The target is a DUF3861 family protein from Gammaproteobacteria.

Target sequence: MPHQYRVQVQSLDGEAPALQFECQNHDDIFAILALSKGKLAMSEQEQQAFIVGLKLFGEVMMQHRKDELFKEFLPHFKQFMGQLKRTARGQAVGTDPSRE

Starting binder sequence: SEEEVEKRLEELKKEGEELLKILEKDPNNIKAIKRAIEVAKEGIKIAEEQEDPEYYYRVGLFAIFLLLYAEELLAAQ

Backbone model:
Amino acid sequence: MPHQYRVQVQSLDGEAPALQFECQNHDDIFAILALSKGKLAMSEQEQQAFIVGLKLFGEVMMQHRKDELFKEFLPHFKQFMGQLKRTARGQAVGTDPSRE
Amino acid sequence: SEEEVEKRLEELKKEGEELLKILEKDPNNIKAIKRAIEVAKEGIKIAEEQEDPEYYYRVGLFAIFLLLYAEELLAAQ
Repeated sequence: MPHQYRVQVQSLDGEAPALQFECQNHDDIFAILALSKGKLAMSEQEQQAFIVGLKLFGEVMMQHRKDELFKEFLPHFKQFMGQLKRTARGQAVGTDPSRE
Repeated sequence: SEEEVEKRLEELKKEGEELLKILEKDPNNIKAIKRAIEVAKEGIKIAEEQEDPEYYYRVGLFAIFLLLYAEELLAAQ
């Protein structure tokens, strides 16, 4: 079942505009955020931006996957998802004692 | 068939989400841990077998991290 979300983007540069929209996603984005915490070599803010961005972009891309803009990118996206799996497994296995 | 693949992946995703709720409350539940690993691996395998990358998008992110989580729980037993 698709999940429903409200996305808000607020500029921090003074009285800049704000954006709000509603969308659907096939994933529970919050479950993915929780499960992926600490599993990628990035800060918490980077991980949040990466996961949310990936899910928002991916949902739109898949709805338009036959369009010329996306058609030739899709095999590369599949390759990227495979690389993400390998990278995340490398981080989980290599619990690094030098993280001090 | 495409319809069978979509149905199977949706079933695996629902089961994975249910298992995650169980494991959040009972992380020592070995049967649930092993089932979560099995569910995640099957979802990834099915998605990798499809030519249409939509399946990898739909399954891959949740399944990858569910697998890692469940494998960590198993190793801690």

All structures and binding effects here were predicted rather than measured, and they may be mistaken.

Carrying Tyr57 to Asn, the binder was predicted to bind much like the starting design, which remained the reference. On the binder's third helix, Tyr57 had lain against target Lys55, Gly58, Glu59, Met62 and Phe77. Asparagine covered less surface but still hydrogen-bonded to Lys55 and Glu59, which may have sufficed.

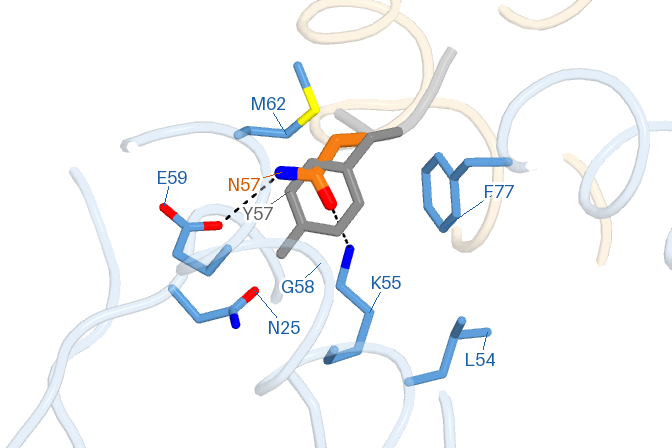
Tyr57 to Asn near target Lys55, Glu59 and Met62, with the old side chain gray, the new one orange and target residues blue. These views use one predicted model apiece and draw its polar contacts as dashes; a bond that most other predictions lack is treated as absent in the text.

With Asp52 to Glu and Tyr56 to Trp, the modelled interaction was undisturbed, and neither was kept. Glu52, in the loop before the third helix, lost the salt bridge to target Arg65. Trp56 stayed against target Lys78 and Met81 but left Gly82, so the larger ring found no new partner.

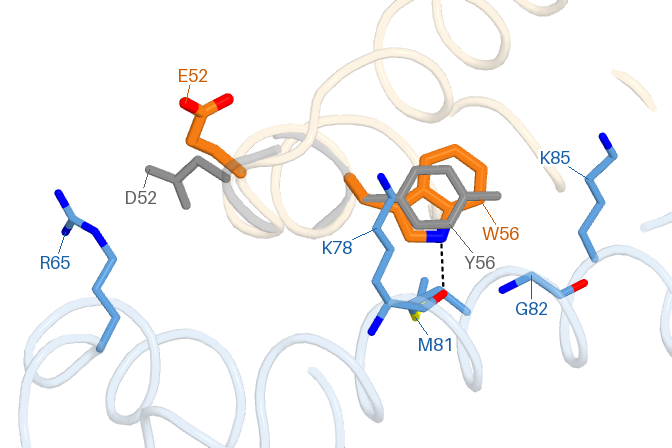
Asp52 to Glu and Tyr56 to Trp, with target Arg65, Lys78 and Met81.

The variant with Phe65 to Ile and Glu72 to Asn was predicted to bind far less strongly than the reference. Phe65 had nestled among target Leu35, Ser36, Lys39, Leu40 and Ala88, while Glu72 paired with Lys39. No reliable bound arrangement emerged, and losing either the ring or the charge could have been responsible.

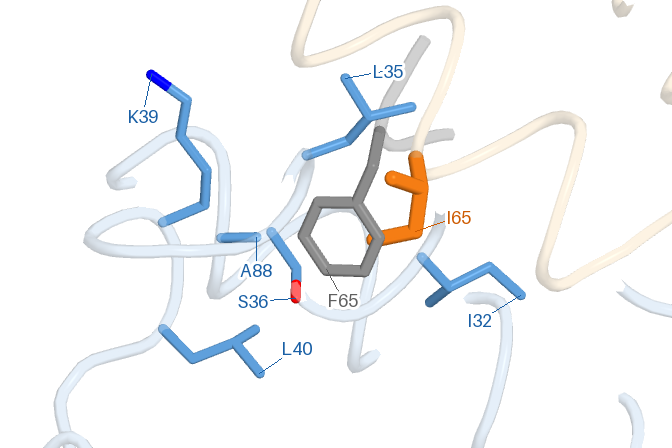
Phe65 to Ile among target Leu35, Lys39, Leu40 and Ala88.

Gly60 to Ser with Leu61 to Thr appeared beneficial to predicted binding and became the reference. Ser60 only grazed target Met81. Thr61 gave up leucine's contacts with target Leu54 and Met81, kept Ile32 and Lys55, and added a hydrogen bond to Lys55, so a small polar residue may suit this spot. Binder Phe65 also reached target Leu84, although binder Ile44 and Glu48 let go of target Lys85.

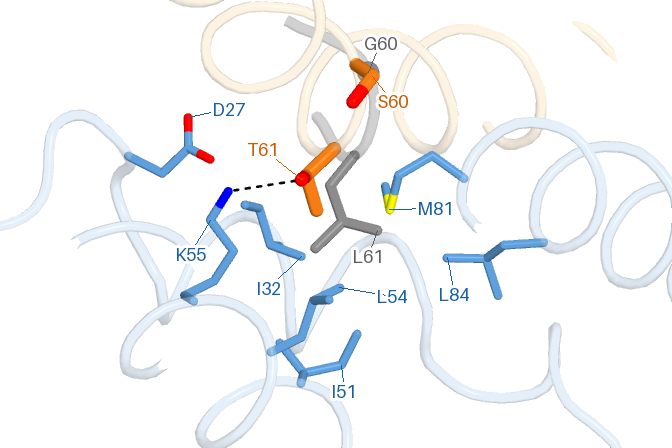
Gly60 to Ser and Leu61 to Thr near target Ile32, Lys55 and Met81.

Carrying Arg58 to Lys and Leu66 to Pro, the binder was impaired in predicted binding, so both were dropped. Lys58 scarcely reached target His26, which arginine had leaned on. Pro66 pressed against target Leu35, but proline cannot donate a helical hydrogen bond and may have distorted the third helix. Binder Tyr57 also lost target Lys55.

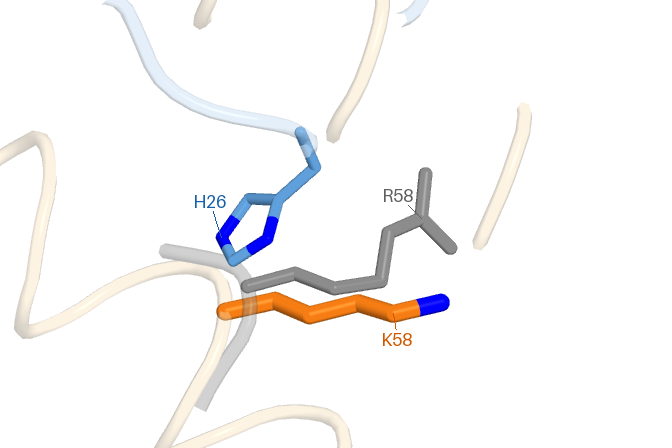
Arg58 to Lys beside target His26.

Due to Glu48 to Asp and Pro53 to Met, the computed interaction was reinforced, giving a new reference. On the second helix, Asp48 formed a salt bridge with target Lys78 in place of a backbone hydrogen bond. Met53 extended proline's contact with target Leu74 to Lys78 as well. Either the charge pairing or the longer nonpolar side chain could have helped.

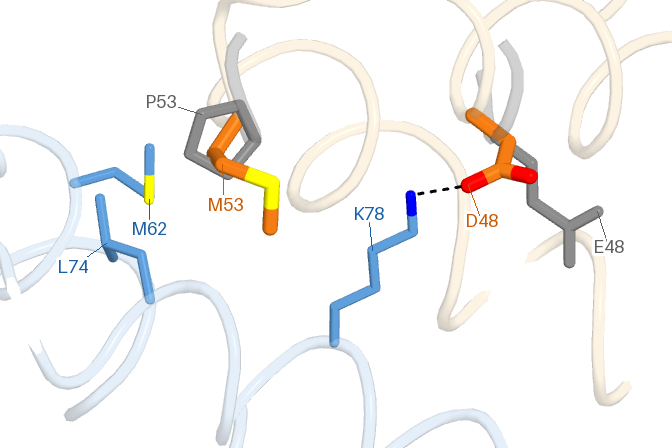
Glu48 to Asp and Pro53 to Met near target Leu74 and Lys78.

The variant with Glu54 to Lys and Leu68 to Ile seemed, in the model, to bind about as strongly as the reference and was not retained. Lys54 traded a salt bridge with target Arg65 for a close approach of like charges. Ile68 added target Lys39 to Ala88 and Arg89, and binder Phe65 gained nonpolar contacts, perhaps offsetting the repulsion.

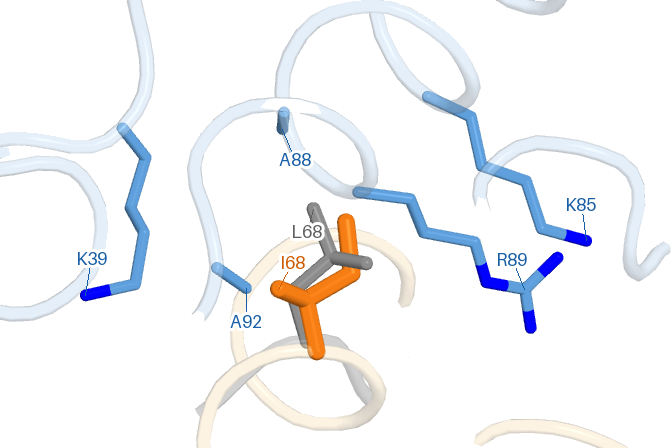
Leu68 to Ile near target Lys39, Ala88 and Arg89.

Tyr56 to Phe appeared inconsequential for predicted binding, and the reference stood. The ring still rested on target Lys78 and Met81 and now touched Phe77, suggesting that the hydroxyl contributed little.

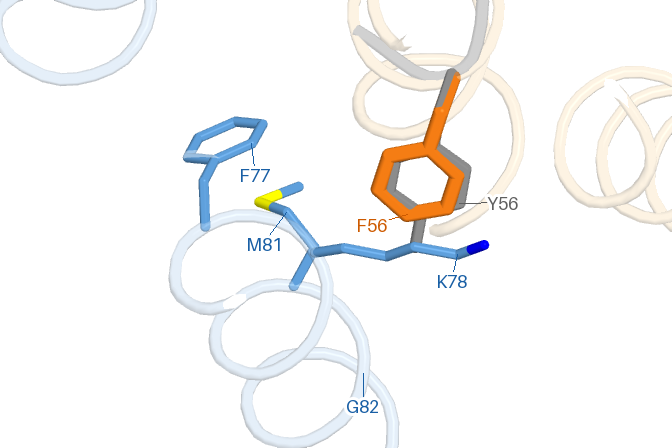
Tyr56 to Phe beside target Phe77, Lys78 and Met81.

Carrying Tyr57 to Leu and Ile64 to Tyr, the binder was expected to bind less well than the reference, which stayed. Tyr64 met target Met81 and Lys85 just as isoleucine had. Leu57 kept target Met62 and Phe77 but lost the hydrogen bonds to Lys55 and Glu59. Asparagine had preserved bonds to both, so their loss was a plausible cause, though Tyr64 could not be excluded.

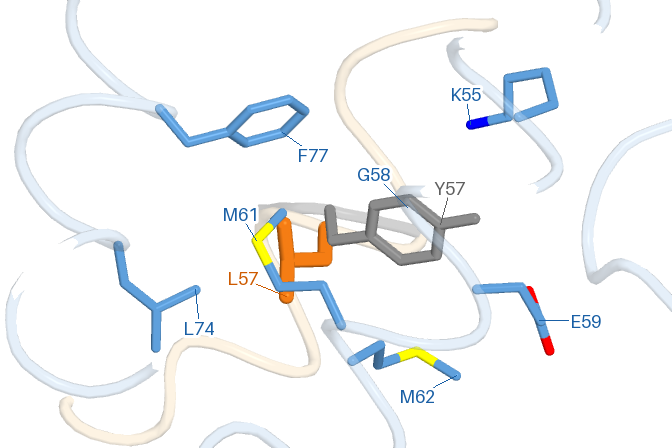
Tyr57 to Leu near target Lys55, Glu59, Met62 and Phe77.

Due to Asp52 to Trp, the modelled interaction was undermined, and the replacement was discarded. Tryptophan only brushed target Arg65, aspartate's salt-bridge partner. Glu52 had lost that bridge without evident cost, so the bulk or missing charge in this loop may have mattered more.

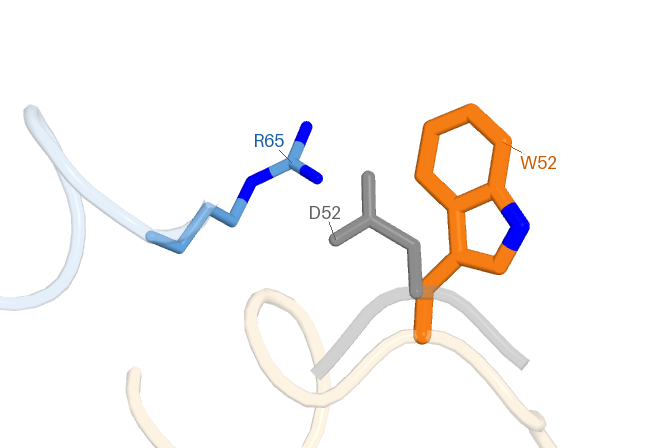
Asp52 to Trp beside target Arg65.

The Tyr57 to Trp variant was predicted to bind more strongly than the reference and took its place. Tryptophan retained the surface tyrosine had covered and a hydrogen bond to target Glu59, while reaching target Leu54 and His26, with a backbone hydrogen bond to the latter. The broader ring probably filled the site better while remaining able to donate a hydrogen bond.

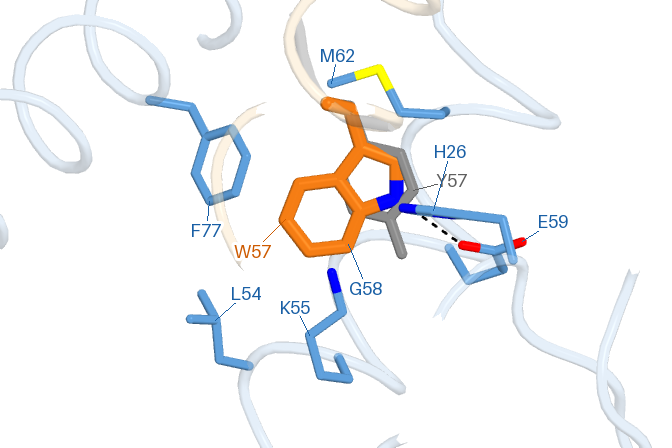
Tyr57 to Trp among target His26, Leu54, Glu59, Met62 and Phe77.

Glu10 to Arg with Lys41 to Met appeared inconsequential in the prediction and was not carried forward. These residues, on the first and second helices, had merely skimmed target Met1 and Glu100 respectively, and neither replacement made a lasting contact.

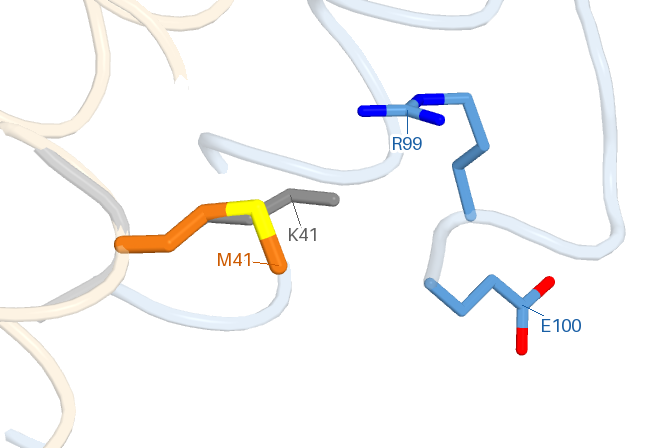
Lys41 to Met near target Arg99 and Glu100.

Carrying Tyr56 to Phe, now alongside Trp57, the binder was unchanged in predicted binding, so tyrosine stayed. Either ring lay on target Lys78 and Met81, and binder Trp57's loss of packing against target Glu59 had no evident cost.

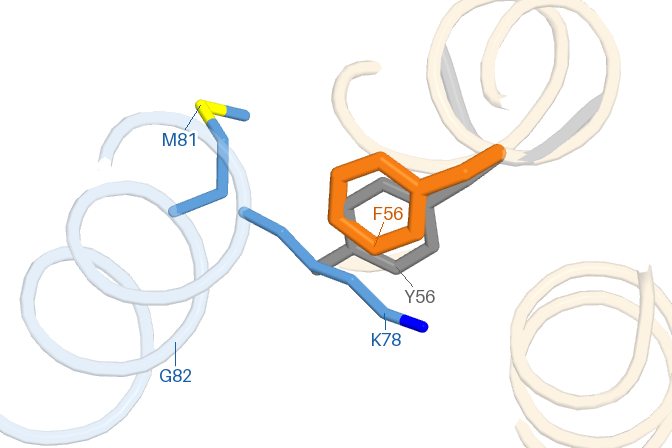
Tyr56 to Phe against target Lys78 and Met81.

Due to Lys13 to Arg and Phe65 to Asn, the computed interaction was severely undermined, and both were dropped. Arg13 preserved lysine's hydrogen bond to the target His26 backbone and salt bridge with Asp27. Asn65 kept target Leu35 but lost Ser36, Ile51 and Leu84, and binder Phe62 came away from Leu35. A small polar residue in this largely nonpolar pocket was the likelier cause.

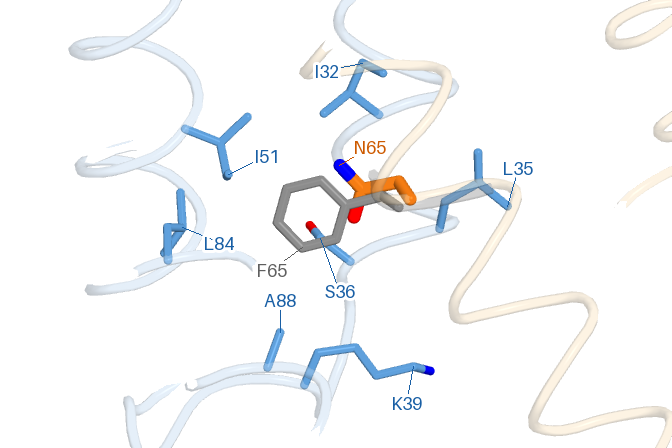
Phe65 to Asn among target Leu35, Ser36, Ile51 and Leu84.

The variant with Glu54 to Lys and Leu68 to Ala was predicted to bind far more strongly than the reference and replaced it. Lys54 lay against target Arg65 despite their like charges, where glutamate had by now made little contact. Ala68 kept target Ala88 and Arg89 and added Lys39, while binder Trp57 reached target Met81 and binder Phe65 reached target Ile32. Alanine may have let the helix settle closer. Lys54 with Ile68 had been neutral, but on an earlier reference, so alanine's share remained uncertain.

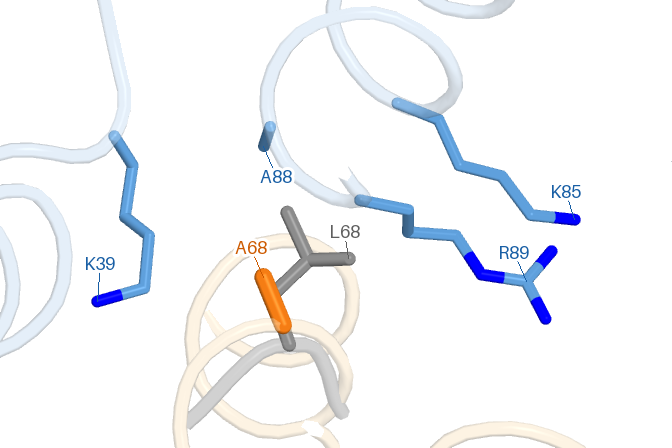
Leu68 to Ala near target Lys39, Ala88 and Arg89.

Tyr56 to Phe with Thr61 to Leu appeared highly detrimental to predicted binding and was rejected. Phe56 kept tyrosine's contacts. Leu61 regained target Leu54 and Met81 but lost the hydrogen bond to Lys55, while binder Trp57 and Ile64 both lost target Met81. Since Phe56 alone had been neutral, leucine was probably responsible, perhaps by crowding its neighbors.

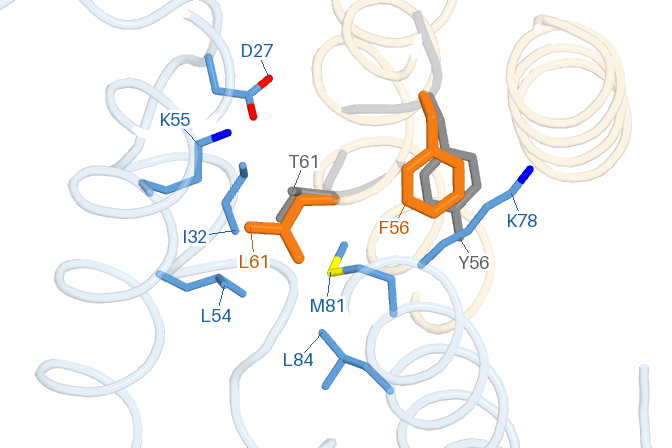
Tyr56 to Phe and Thr61 to Leu near target Leu54, Lys55 and Met81.

Carrying Arg58 to Lys, the binder was unchanged in predicted binding, and arginine stayed. Lysine no longer rested against target His26 but retained the backbone hydrogen bond. This tolerance suggested that Pro66 had caused the earlier decline when the two were combined.

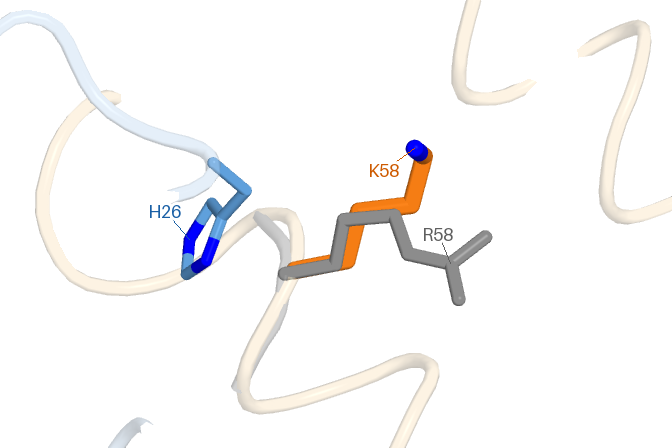
Arg58 to Lys next to target His26.

The best design overall, predicted to bind far better than the start, carried Asp48, Met53, Lys54, Trp57, Ser60, Thr61 and Ala68.

Final binder sequence: SEEEVEKRLEELKKEGEELLKILEKDPNNIKAIKRAIEVAKEGIKIADEQEDMKYYWRVSTFAIFLLAYAEELLAAQ

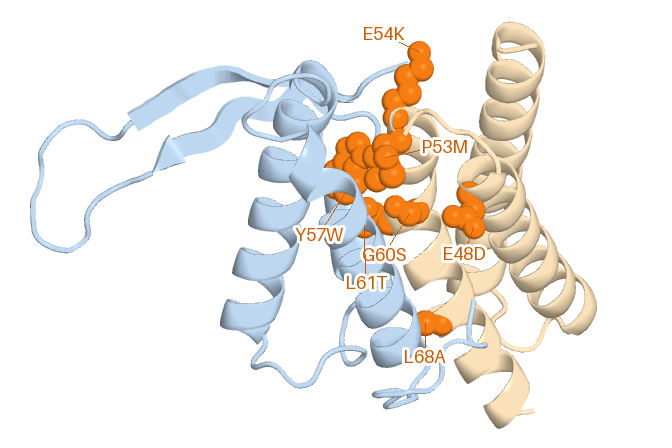
The final complex, with the target pale blue, the binder pale orange and side chains that differ from the start as orange spheres.

The predictions favored an interface carried by the binder's third helix, with large aromatics at 57 and 65. Trp57 spanned target His26, Met62, Phe77 and Met81 while hydrogen-bonding to Glu59, and Phe65 filled the pocket around target Leu35, Ile51 and Leu84. Small residues were favored nearby: threonine at binder position 61, bonded to target Lys55, and probably alanine at 68. Binder position 56 accepted each aromatic tried, and 58 either arginine or lysine.

Around this core, the favored design placed Met53 against target Leu74 and Lys78. Its Asp48, Asp52, Glu71 and Glu72 paired with target Lys78, Arg65, Arg89 and Lys39 respectively, and its Lys13 with target Asp27, although Lys54 showed that charge matching was not required everywhere. The predictions argued against tryptophan at binder position 52 and, less directly because the replacements came in pairs, against leucine at 57 or 61, proline at 66 and giving up the ring at 65.